Scientist: How does a helical minibinder cover a patch of greasy side chains while also accommodating acidic groups and exposed backbone? That is the problem at this site on a putative quinol monooxygenase from Microbacteriaceae.

The target is: MPTEIITLTVQPGRRAEFLQKVAETGPAYLAQPGVQSARFFTQIDDDDSVLGVIDWASKADLEAAVASPAGQSFLGAIGPLLAGAPAMRLGEAVPA

The starting binder, 88 residues long, is: SEELAEEVESLLGAAVLIIAYEPKFESMYEKIREVARNLRRNPDRAAELVEELIREAEEAGDESVLGRAYREILGEIRELIRKIREAR

The two are predicted to dock like this:
Amino acid sequence: MPTEIITLTVQPGRRAEFLQKVAETGPAYLAQPGVQSARFFTQIDDDDSVLGVIDWASKADLEAAVASPAGQSFLGAIGPLLAGAPAMRLGEAVPA
Amino acid sequence: SEELAEEVESLLGAAVLIIAYEPKFESMYEKIREVARNLRRNPDRAAELVEELIREAEEAGDESVLGRAYREILGEIRELIRKIREAR
Repeated sequence: MPTEIITLTVQPGRRAEFLQKVAETGPAYLAQPGVQSARFFTQIDDDDSVLGVIDWASKADLEAAVASPAGQSFLGAIGPLLAGAPAMRLGEAVPA
Repeated sequence: SEELAEEVESLLGAAVLIIAYEPKFESMYEKIREVARNLRRNPDRAAELVEELIREAEEAGDESVLGRAYREILGEIRELIRKIREAR
């Protein structure tokens, strides 16, 4: 069950607008099949960064959600506000 | 129109984010940004860059769900930029 960890660097001064787009379009995206949990964070000591942690049932579900109408709506709403390429990592939990 | 340009910007944003999930497209990121920079001031150049992106995406040969979505988005961008150019 892969966990997505993504860092989104937003254009200076536009983080509040970015978060509004997440609030408007994120719920439909996060309701897509295979989303197990999702949390977004404003990064401490970096006013331009938002962090995301999403647990997926499978990588295939992640890919389908990104390609879905809800995924394209979400990505299209937030993508124009980015200052740089997103940094995404996909990992599986190590039993502790 | 400005509505068309805003729609192109939304699609370019979606394309940028798909790259985060499909690393083989990472090299296309700057060209997508260049399309956005040229969209209003030089739509002929924006169209040229989109044709290059489409060719690169086809050469990558990615038949995954994300690869197909990426190519579909680029095709929509091409069509919208064509309409922007015809309206001028």

Colleague: Binder helix 1 lies across the patch, with Leu17 against target Leu75, Ile78 and Leu82, and Tyr21 hydrogen bonded to target Glu4. Tyr29 in helix 2 meets the target's loop at Gly84 and Ala85, while Leu66 in helix 4 rests on target Glu63 and Val66. All structures and effects on binding here are computed predictions, not measurements. Each variant is compared with the reference, the best design up to that point.

Scientist: What happens with V16I and L17Y in helix 1, plus I73L in helix 4?

Colleague: That variant ranks lower. Tyr17 reaches target Ile6 and Leu8 but gives up Gly79 and Leu82, and binder Ala14 loses target Leu75. Ile16 only grazes target Pro86, while Leu73 settles against target Gln72. A hydroxyl in greasy surroundings may be costly, though the mutations aren't separated here.

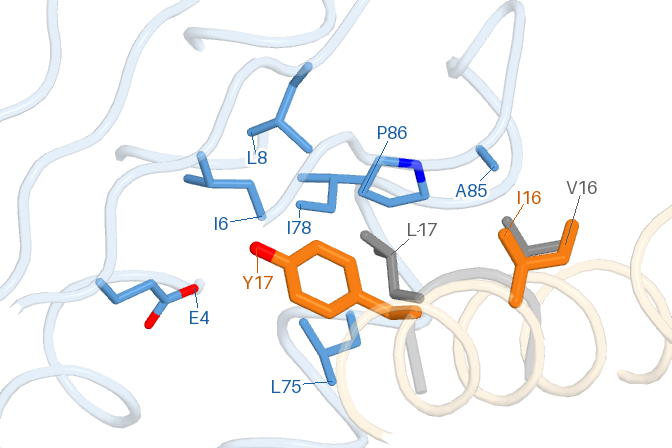
L17Y and V16I near target Ile6, Leu8, Leu75 and Pro86, with old side chains gray, new ones orange and target residues blue. In every panel, a dashed line is a polar contact in that particular model; the text counts only contacts that most of the models share.

Scientist: And Y21R, further along helix 1?

Colleague: It is expected to be a stronger binder, and becomes the reference. Arginine gives up tyrosine's packing against target Leu62 and Val66, keeps Met88, and replaces the hydrogen bond to Glu4 with a salt bridge. That charge pairing plausibly drives the gain. Binder Ser10 and Val16 also gain packing against target Gly76 and Pro86, respectively, and binder Tyr29 adds a hydrogen bond to the backbone of target Gly84.

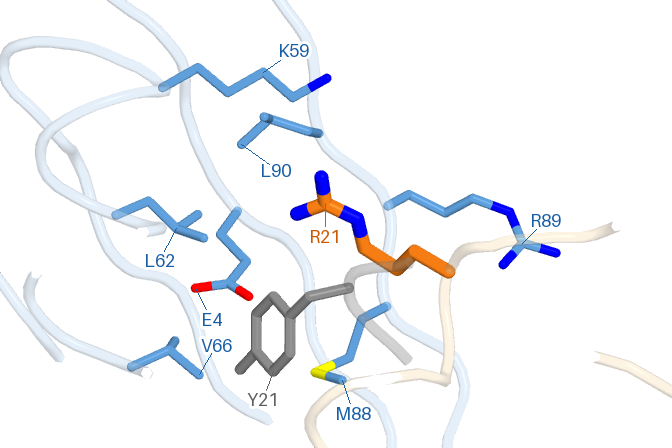
Y21R beside target Glu4, Leu62, Val66 and Met88.

Scientist: How about A14Q in helix 1 with V65N in helix 4?

Colleague: Predicted binding is much weaker. Gln14 keeps alanine's contact with target Leu75, adds Gln72 and Gly76, and hydrogen bonds to the Gln72 backbone. Asn65 touches target Glu63 as valine does. These contacts don't explain the drop, and adding contacts evidently needn't improve a design.

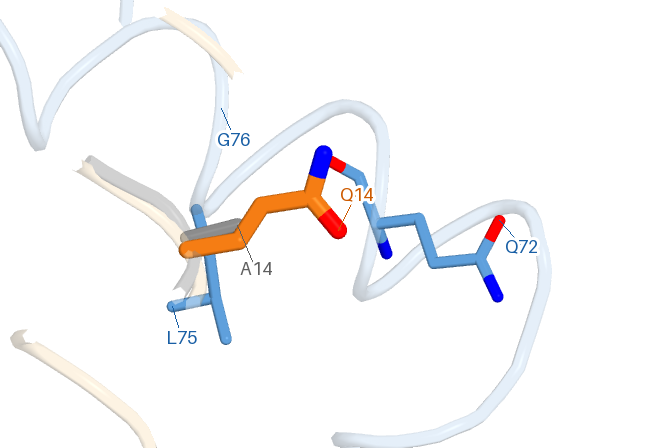
A14Q with target Gln72, Leu75 and Gly76.

Scientist: What about E9I in helix 1, with L66S and A69S in helix 4?

Colleague: It ranks far lower, and the binder can't be placed reliably. In the reference, Leu66 lies against target Glu63 and Val66, whereas Glu9 and Ala69 only skim the target. Trading that leucine for a small polar residue is a reasonable suspect, but remains an inference.

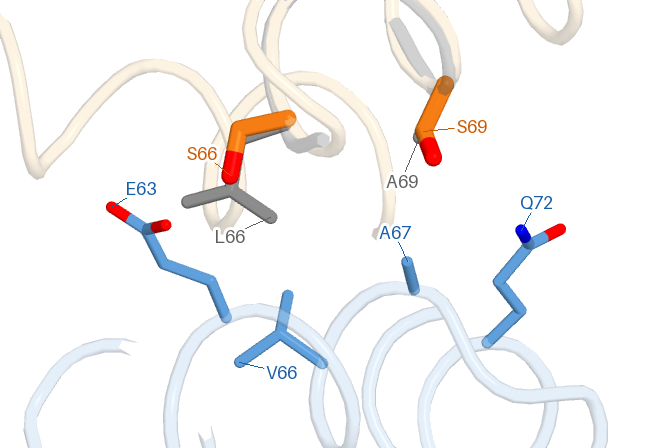
L66S and A69S, overlaid on the earlier design's pose, near target Glu63, Val66, Ala67 and Gln72.

Scientist: What does R21F do?

Colleague: It is expected to hurt. Phenylalanine contacts target Glu4, Leu62, Val66 and Met88, much like the original tyrosine, but cannot form the salt bridge. Binder Val65 also loses target Glu63. Broader packing apparently doesn't replace the charge pair.

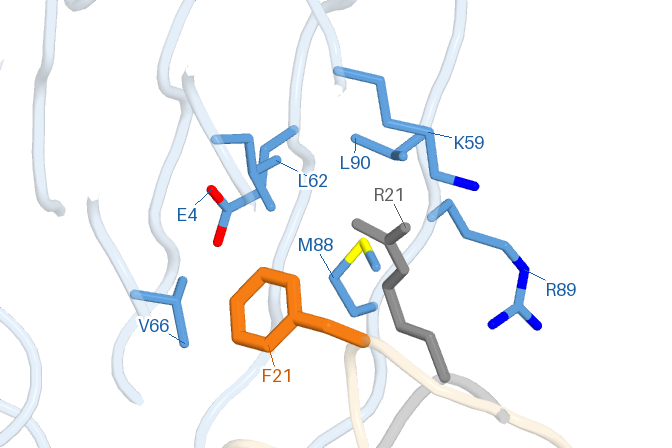
R21F among target Glu4, Leu62, Val66 and Met88.

Scientist: And R21Q at the same position?

Colleague: This underperforms in silico too. Glutamine retains target Met88 but loses the bridge to Glu4, suggesting that polarity without charge isn't enough. Arg21 stays.

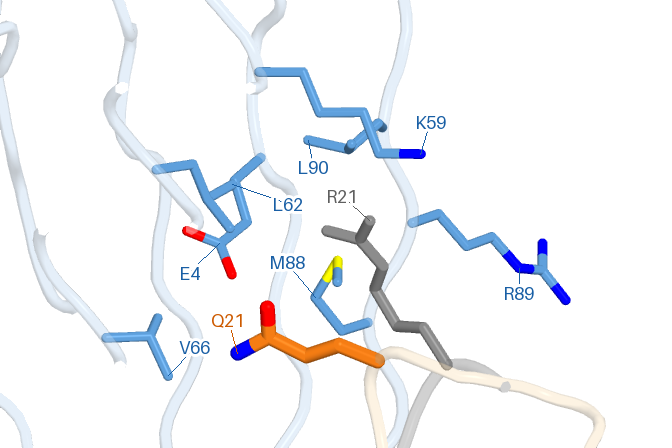
R21Q shown with target Glu4, Val66 and Met88.

Scientist: Suppose helix 1 carries E9W and L17V.

Colleague: That is expected to be a far weaker binder, with no dependable bound arrangement. The reference's Leu17 spans target Leu75, Ile78, Leu82, Pro86 and Met88, and valine may be too short for that. However, the bulky tryptophan replacing Glu9, near target Pro80, could contribute.

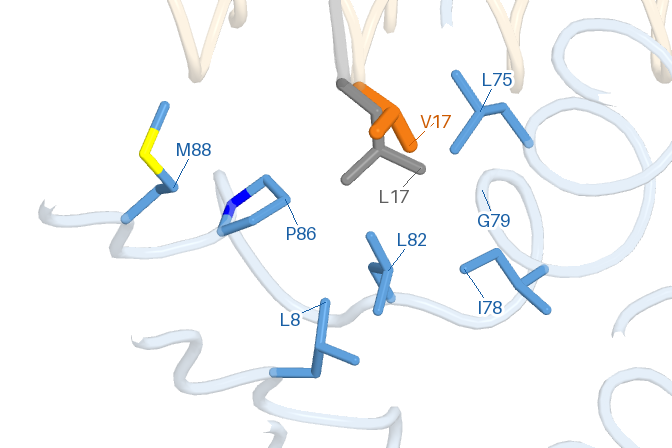
L17V with target Leu75, Ile78, Leu82, Pro86 and Met88.

Scientist: How does L17Y fare alone?

Colleague: It ranks far below the reference. Tyrosine keeps target Leu75, Pro86 and Met88 but loses Ile78 and Leu82. Burying a hydroxyl strips away its water, so without a replacement hydrogen bond it probably suits this patch poorly.

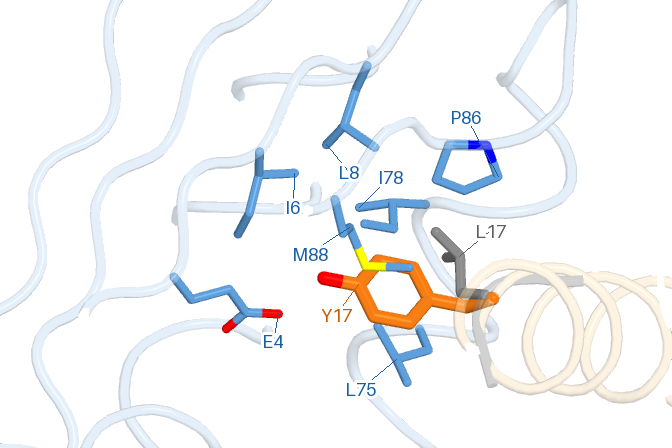
L17Y near target Leu75, Ile78, Pro86 and Met88.

Scientist: What about A14V together with L17F?

Colleague: The pair outperforms the reference in silico, and both are carried forward. Phe17 keeps all of leucine's partners and adds target Leu8 and Gly79. Val14 retains target Leu75 and adds Gln72, while binder Arg21 picks up target Leu62. A ring without a hydroxyl seems to fill the patch well, although neither mutation can take sole credit.

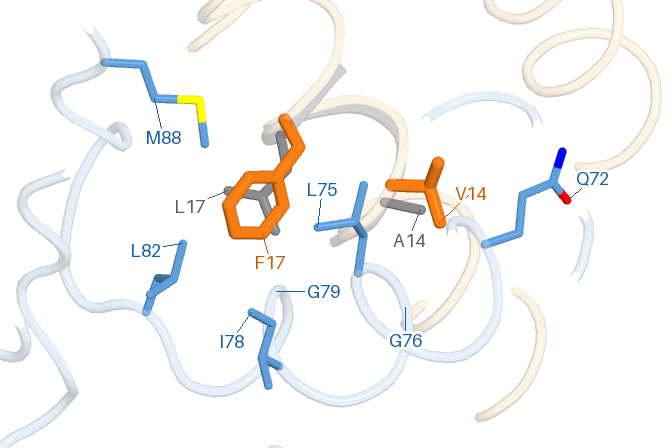
L17F and A14V with target Gln72, Leu75, Ile78, Gly79 and Leu82.

Scientist: What does the charge reversal K83E do in helix 4?

Colleague: Predicted binding is about the same. Neither side chain makes lasting contact with the target, so Lys83 stays.

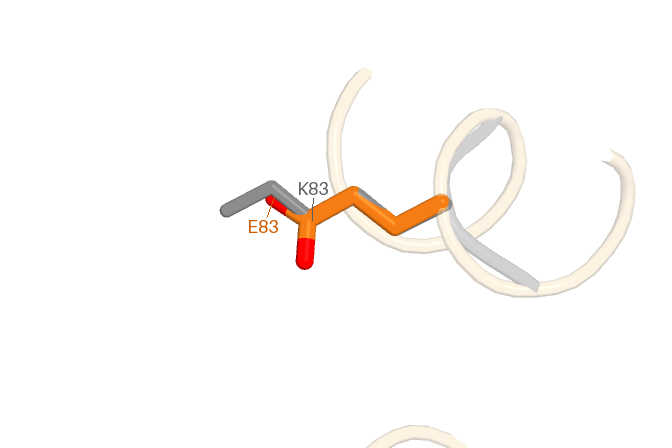
K83E, with no target residue close enough to draw.

Scientist: And F17N, Y29Q and L66I, in helices 1, 2 and 4?

Colleague: They are expected to hurt greatly, and no trustworthy placement emerges. Asparagine removes the ring from the hydrophobic patch, glutamine replaces the tyrosine on target Gly84 and Ala85, and isoleucine reshapes the side chain facing target Val66. With all three altered, the blame can't be divided.

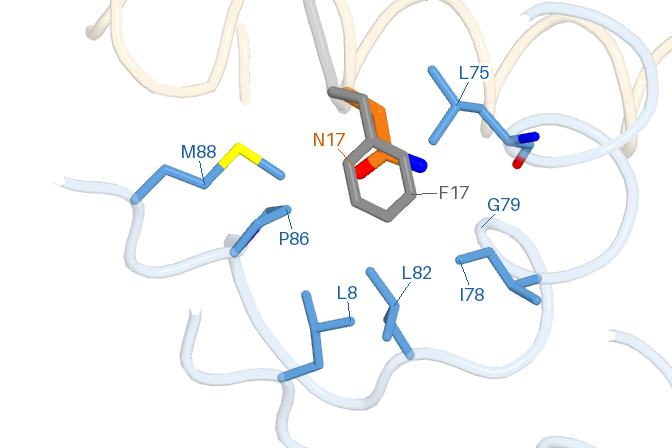
F17N, overlaid on the earlier design's pose, amid target Leu8, Leu75, Ile78 and Leu82.

Scientist: How about N38F in helix 2?

Colleague: It ranks about level and isn't kept. Neither asparagine nor phenylalanine steadily engages the target, so the added ring seems to have nothing to cover.

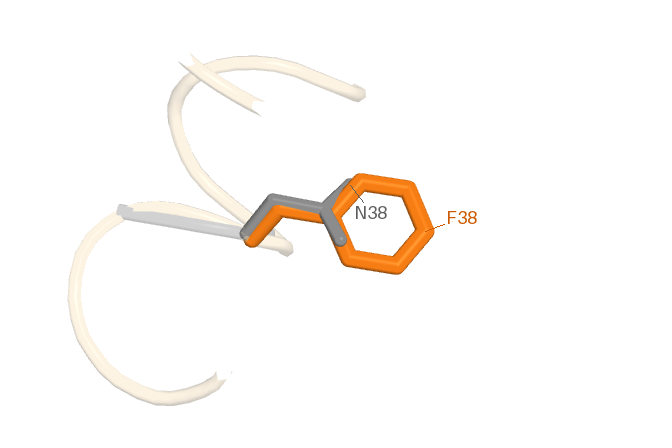
N38F, with no target residue within drawing range.

Scientist: What does E9I do by itself?

Colleague: It makes little difference in silico. Isoleucine turns a glancing touch on target Pro80 into real packing, without evident benefit, so Glu9 remains. This hints that the serines caused the earlier drop with L66S and A69S, though the reference has changed since.

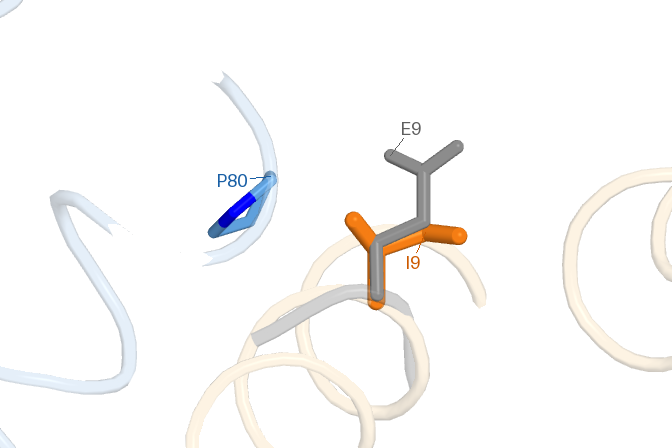
E9I beside target Pro80.

Scientist: What happens with Y29L and L66G?

Colleague: Predicted binding is far weaker. Leu29 still touches target Ala85 but loses Gly84 and the backbone hydrogen bond, which its side chain cannot make. Gly66 loses target Val66 and scarcely reaches Glu63, and glycine also tends to destabilize helices. Binder Ile18 gains target Val66, but binder Ser10, Phe17 and Arg21 each lose an interaction. Either mutation, or both, may unsettle the wider interface.

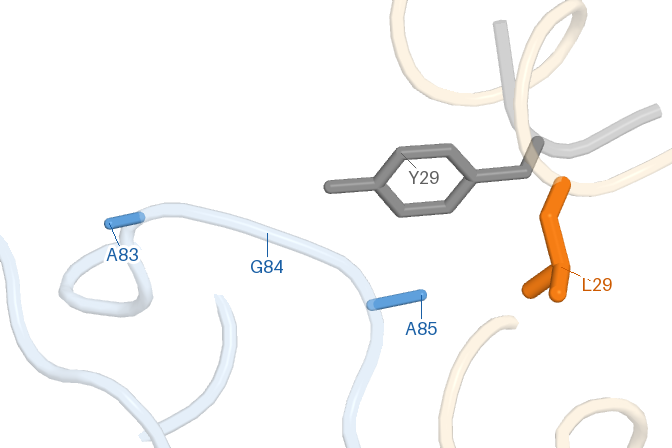
Y29L next to target Ala83, Gly84 and Ala85.

Scientist: And F25L in helix 2, P43V in helix 3 and E76K in helix 4?

Colleague: This variant ranks higher and becomes the reference. The contacts don't explain why. Positions 25 and 43 have no lasting target contact before or after, and Lys76 merely brushes target Gln72. Binder Ser10 even loses its hydrogen bond to target Gly76, and binder Arg21 loses target Leu62. An effect on the binder's own fold is possible, but speculative.

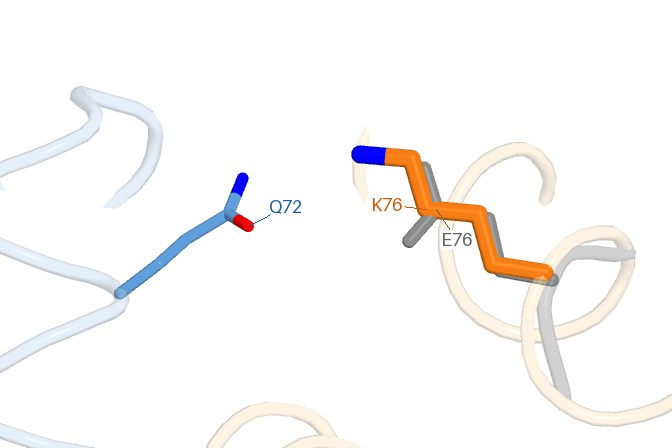
E76K near target Gln72.

Scientist: What about F17V with E26R in helix 2?

Colleague: It is expected to be a weaker binder. Valine holds only target Leu75 and Met88 from phenylalanine's broad footprint, and binder Tyr29 loses its hydrogen bond to target Gly84. Position 26 has no steady target contact either way, so the smaller side chain at 17 is the likelier cause.

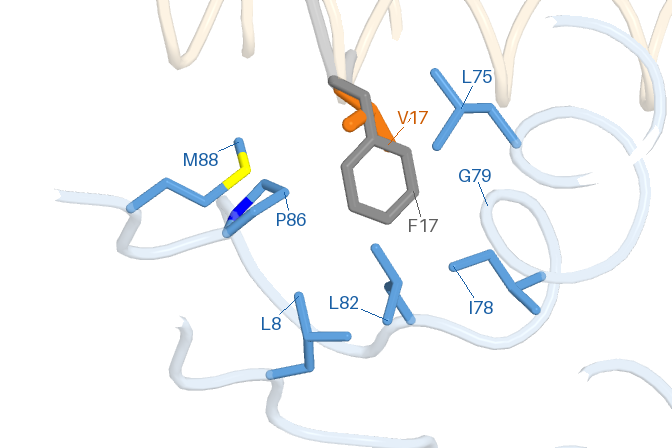
F17V with target Leu8, Leu75, Ile78, Leu82 and Met88.

Scientist: Suppose helix 1 takes V16F, A20M and R21K.

Colleague: That underperforms by a wide margin in silico. Lys21 preserves the salt bridge to target Glu4 and the packing against Val66 and Met88. Phe16 extends from target Pro86 to Leu82 and Ala85, and Met20 stays on Pro86, but binder Phe17 loses target Met88. The larger residues may crowd the loop, although lysine isn't cleared. Keeping the salt bridge is no guarantee.

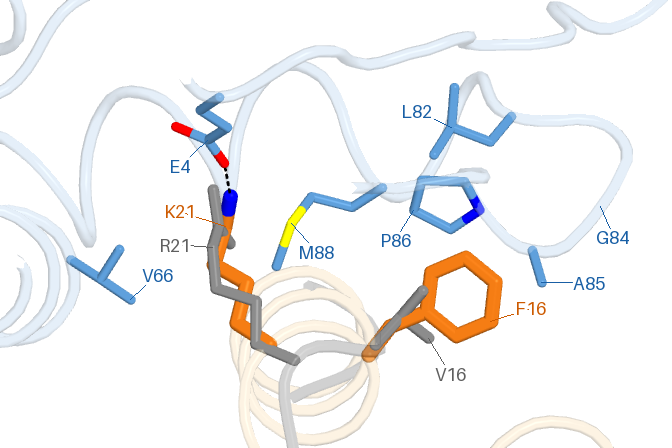
R21K and V16F with target Glu4, Leu82, Ala85, Pro86 and Met88.

Scientist: How do R33G in helix 2 and L66F fare?

Colleague: Predicted binding is essentially unchanged, so neither is kept. Phe66 adds target Leu62 to Glu63 and Val66, and binder Glu22 no longer sits near the like charge of target Glu63. Gly33 loses a faint contact with target Leu82. The mutations could be neutral individually or could offset each other.

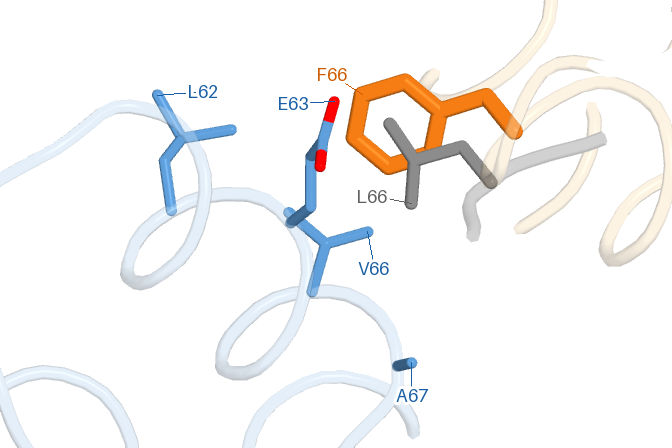
L66F beside target Leu62, Glu63, Val66 and Ala67.

Scientist: And R33L alone?

Colleague: It ranks about the same and isn't adopted. Arginine's light touch on target Leu82 disappears, suggesting that it contributes little.

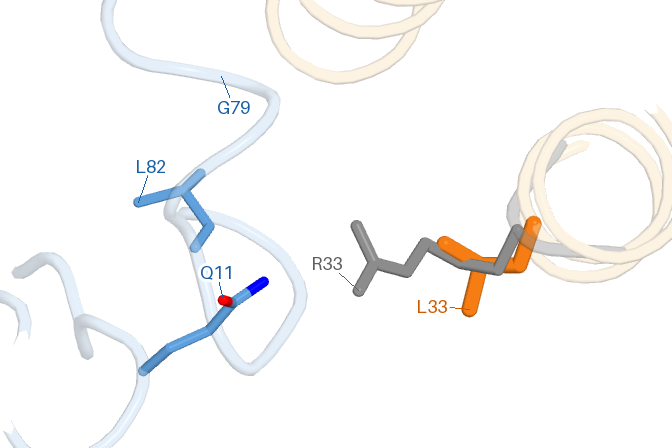
R33L with target Gln11, Gly79 and Leu82.

Scientist: Which design comes out best overall?

Colleague: The one carrying A14V, L17F, Y21R, F25L, P43V and E76K. It ranks far above the start, and its interface is confidently predicted.

Its sequence is: SEELAEEVESLLGVAVFIIAREPKLESMYEKIREVARNLRRNVDRAAELVEELIREAEEAGDESVLGRAYREILGKIRELIRKIREAR

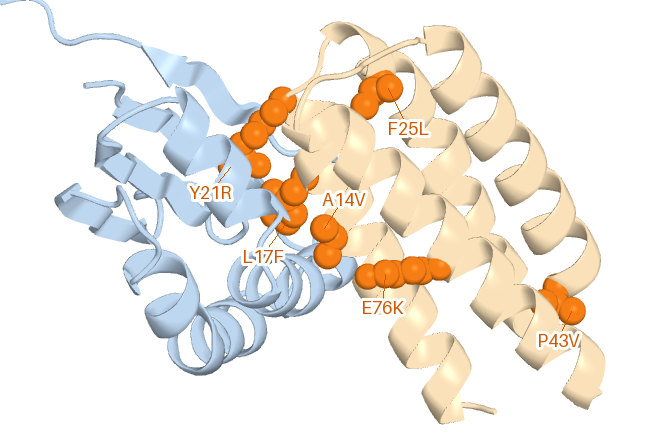
The whole final complex, with the target pale blue, the binder pale orange and side chains that differ from the start as orange spheres.

Scientist: So what does this target want from a binder?

Colleague: The predictions favor a large nonpolar side chain at binder position 17, covering the patch around target Leu75, Ile78, Leu82 and Met88, with phenylalanine accompanied by Val14 doing best. At 21 they favor arginine, paired with target Glu4, over tyrosine, phenylalanine or glutamine. Combined mutations also support, less directly, keeping Tyr29 to hydrogen bond with the target's loop backbone, a sizable hydrophobic residue such as leucine at 66 against target Val66, and compact Val16 and Ala20 beside target Pro86.

They disfavor tyrosine at 17, as well as combinations that put short or polar residues at 17 or 66, add bulk at 16 and 20, or make 14 and 65 polar. The single mutations at binder positions 9, 33, 38 and 83 suggest more freedom there, but little predicted gain.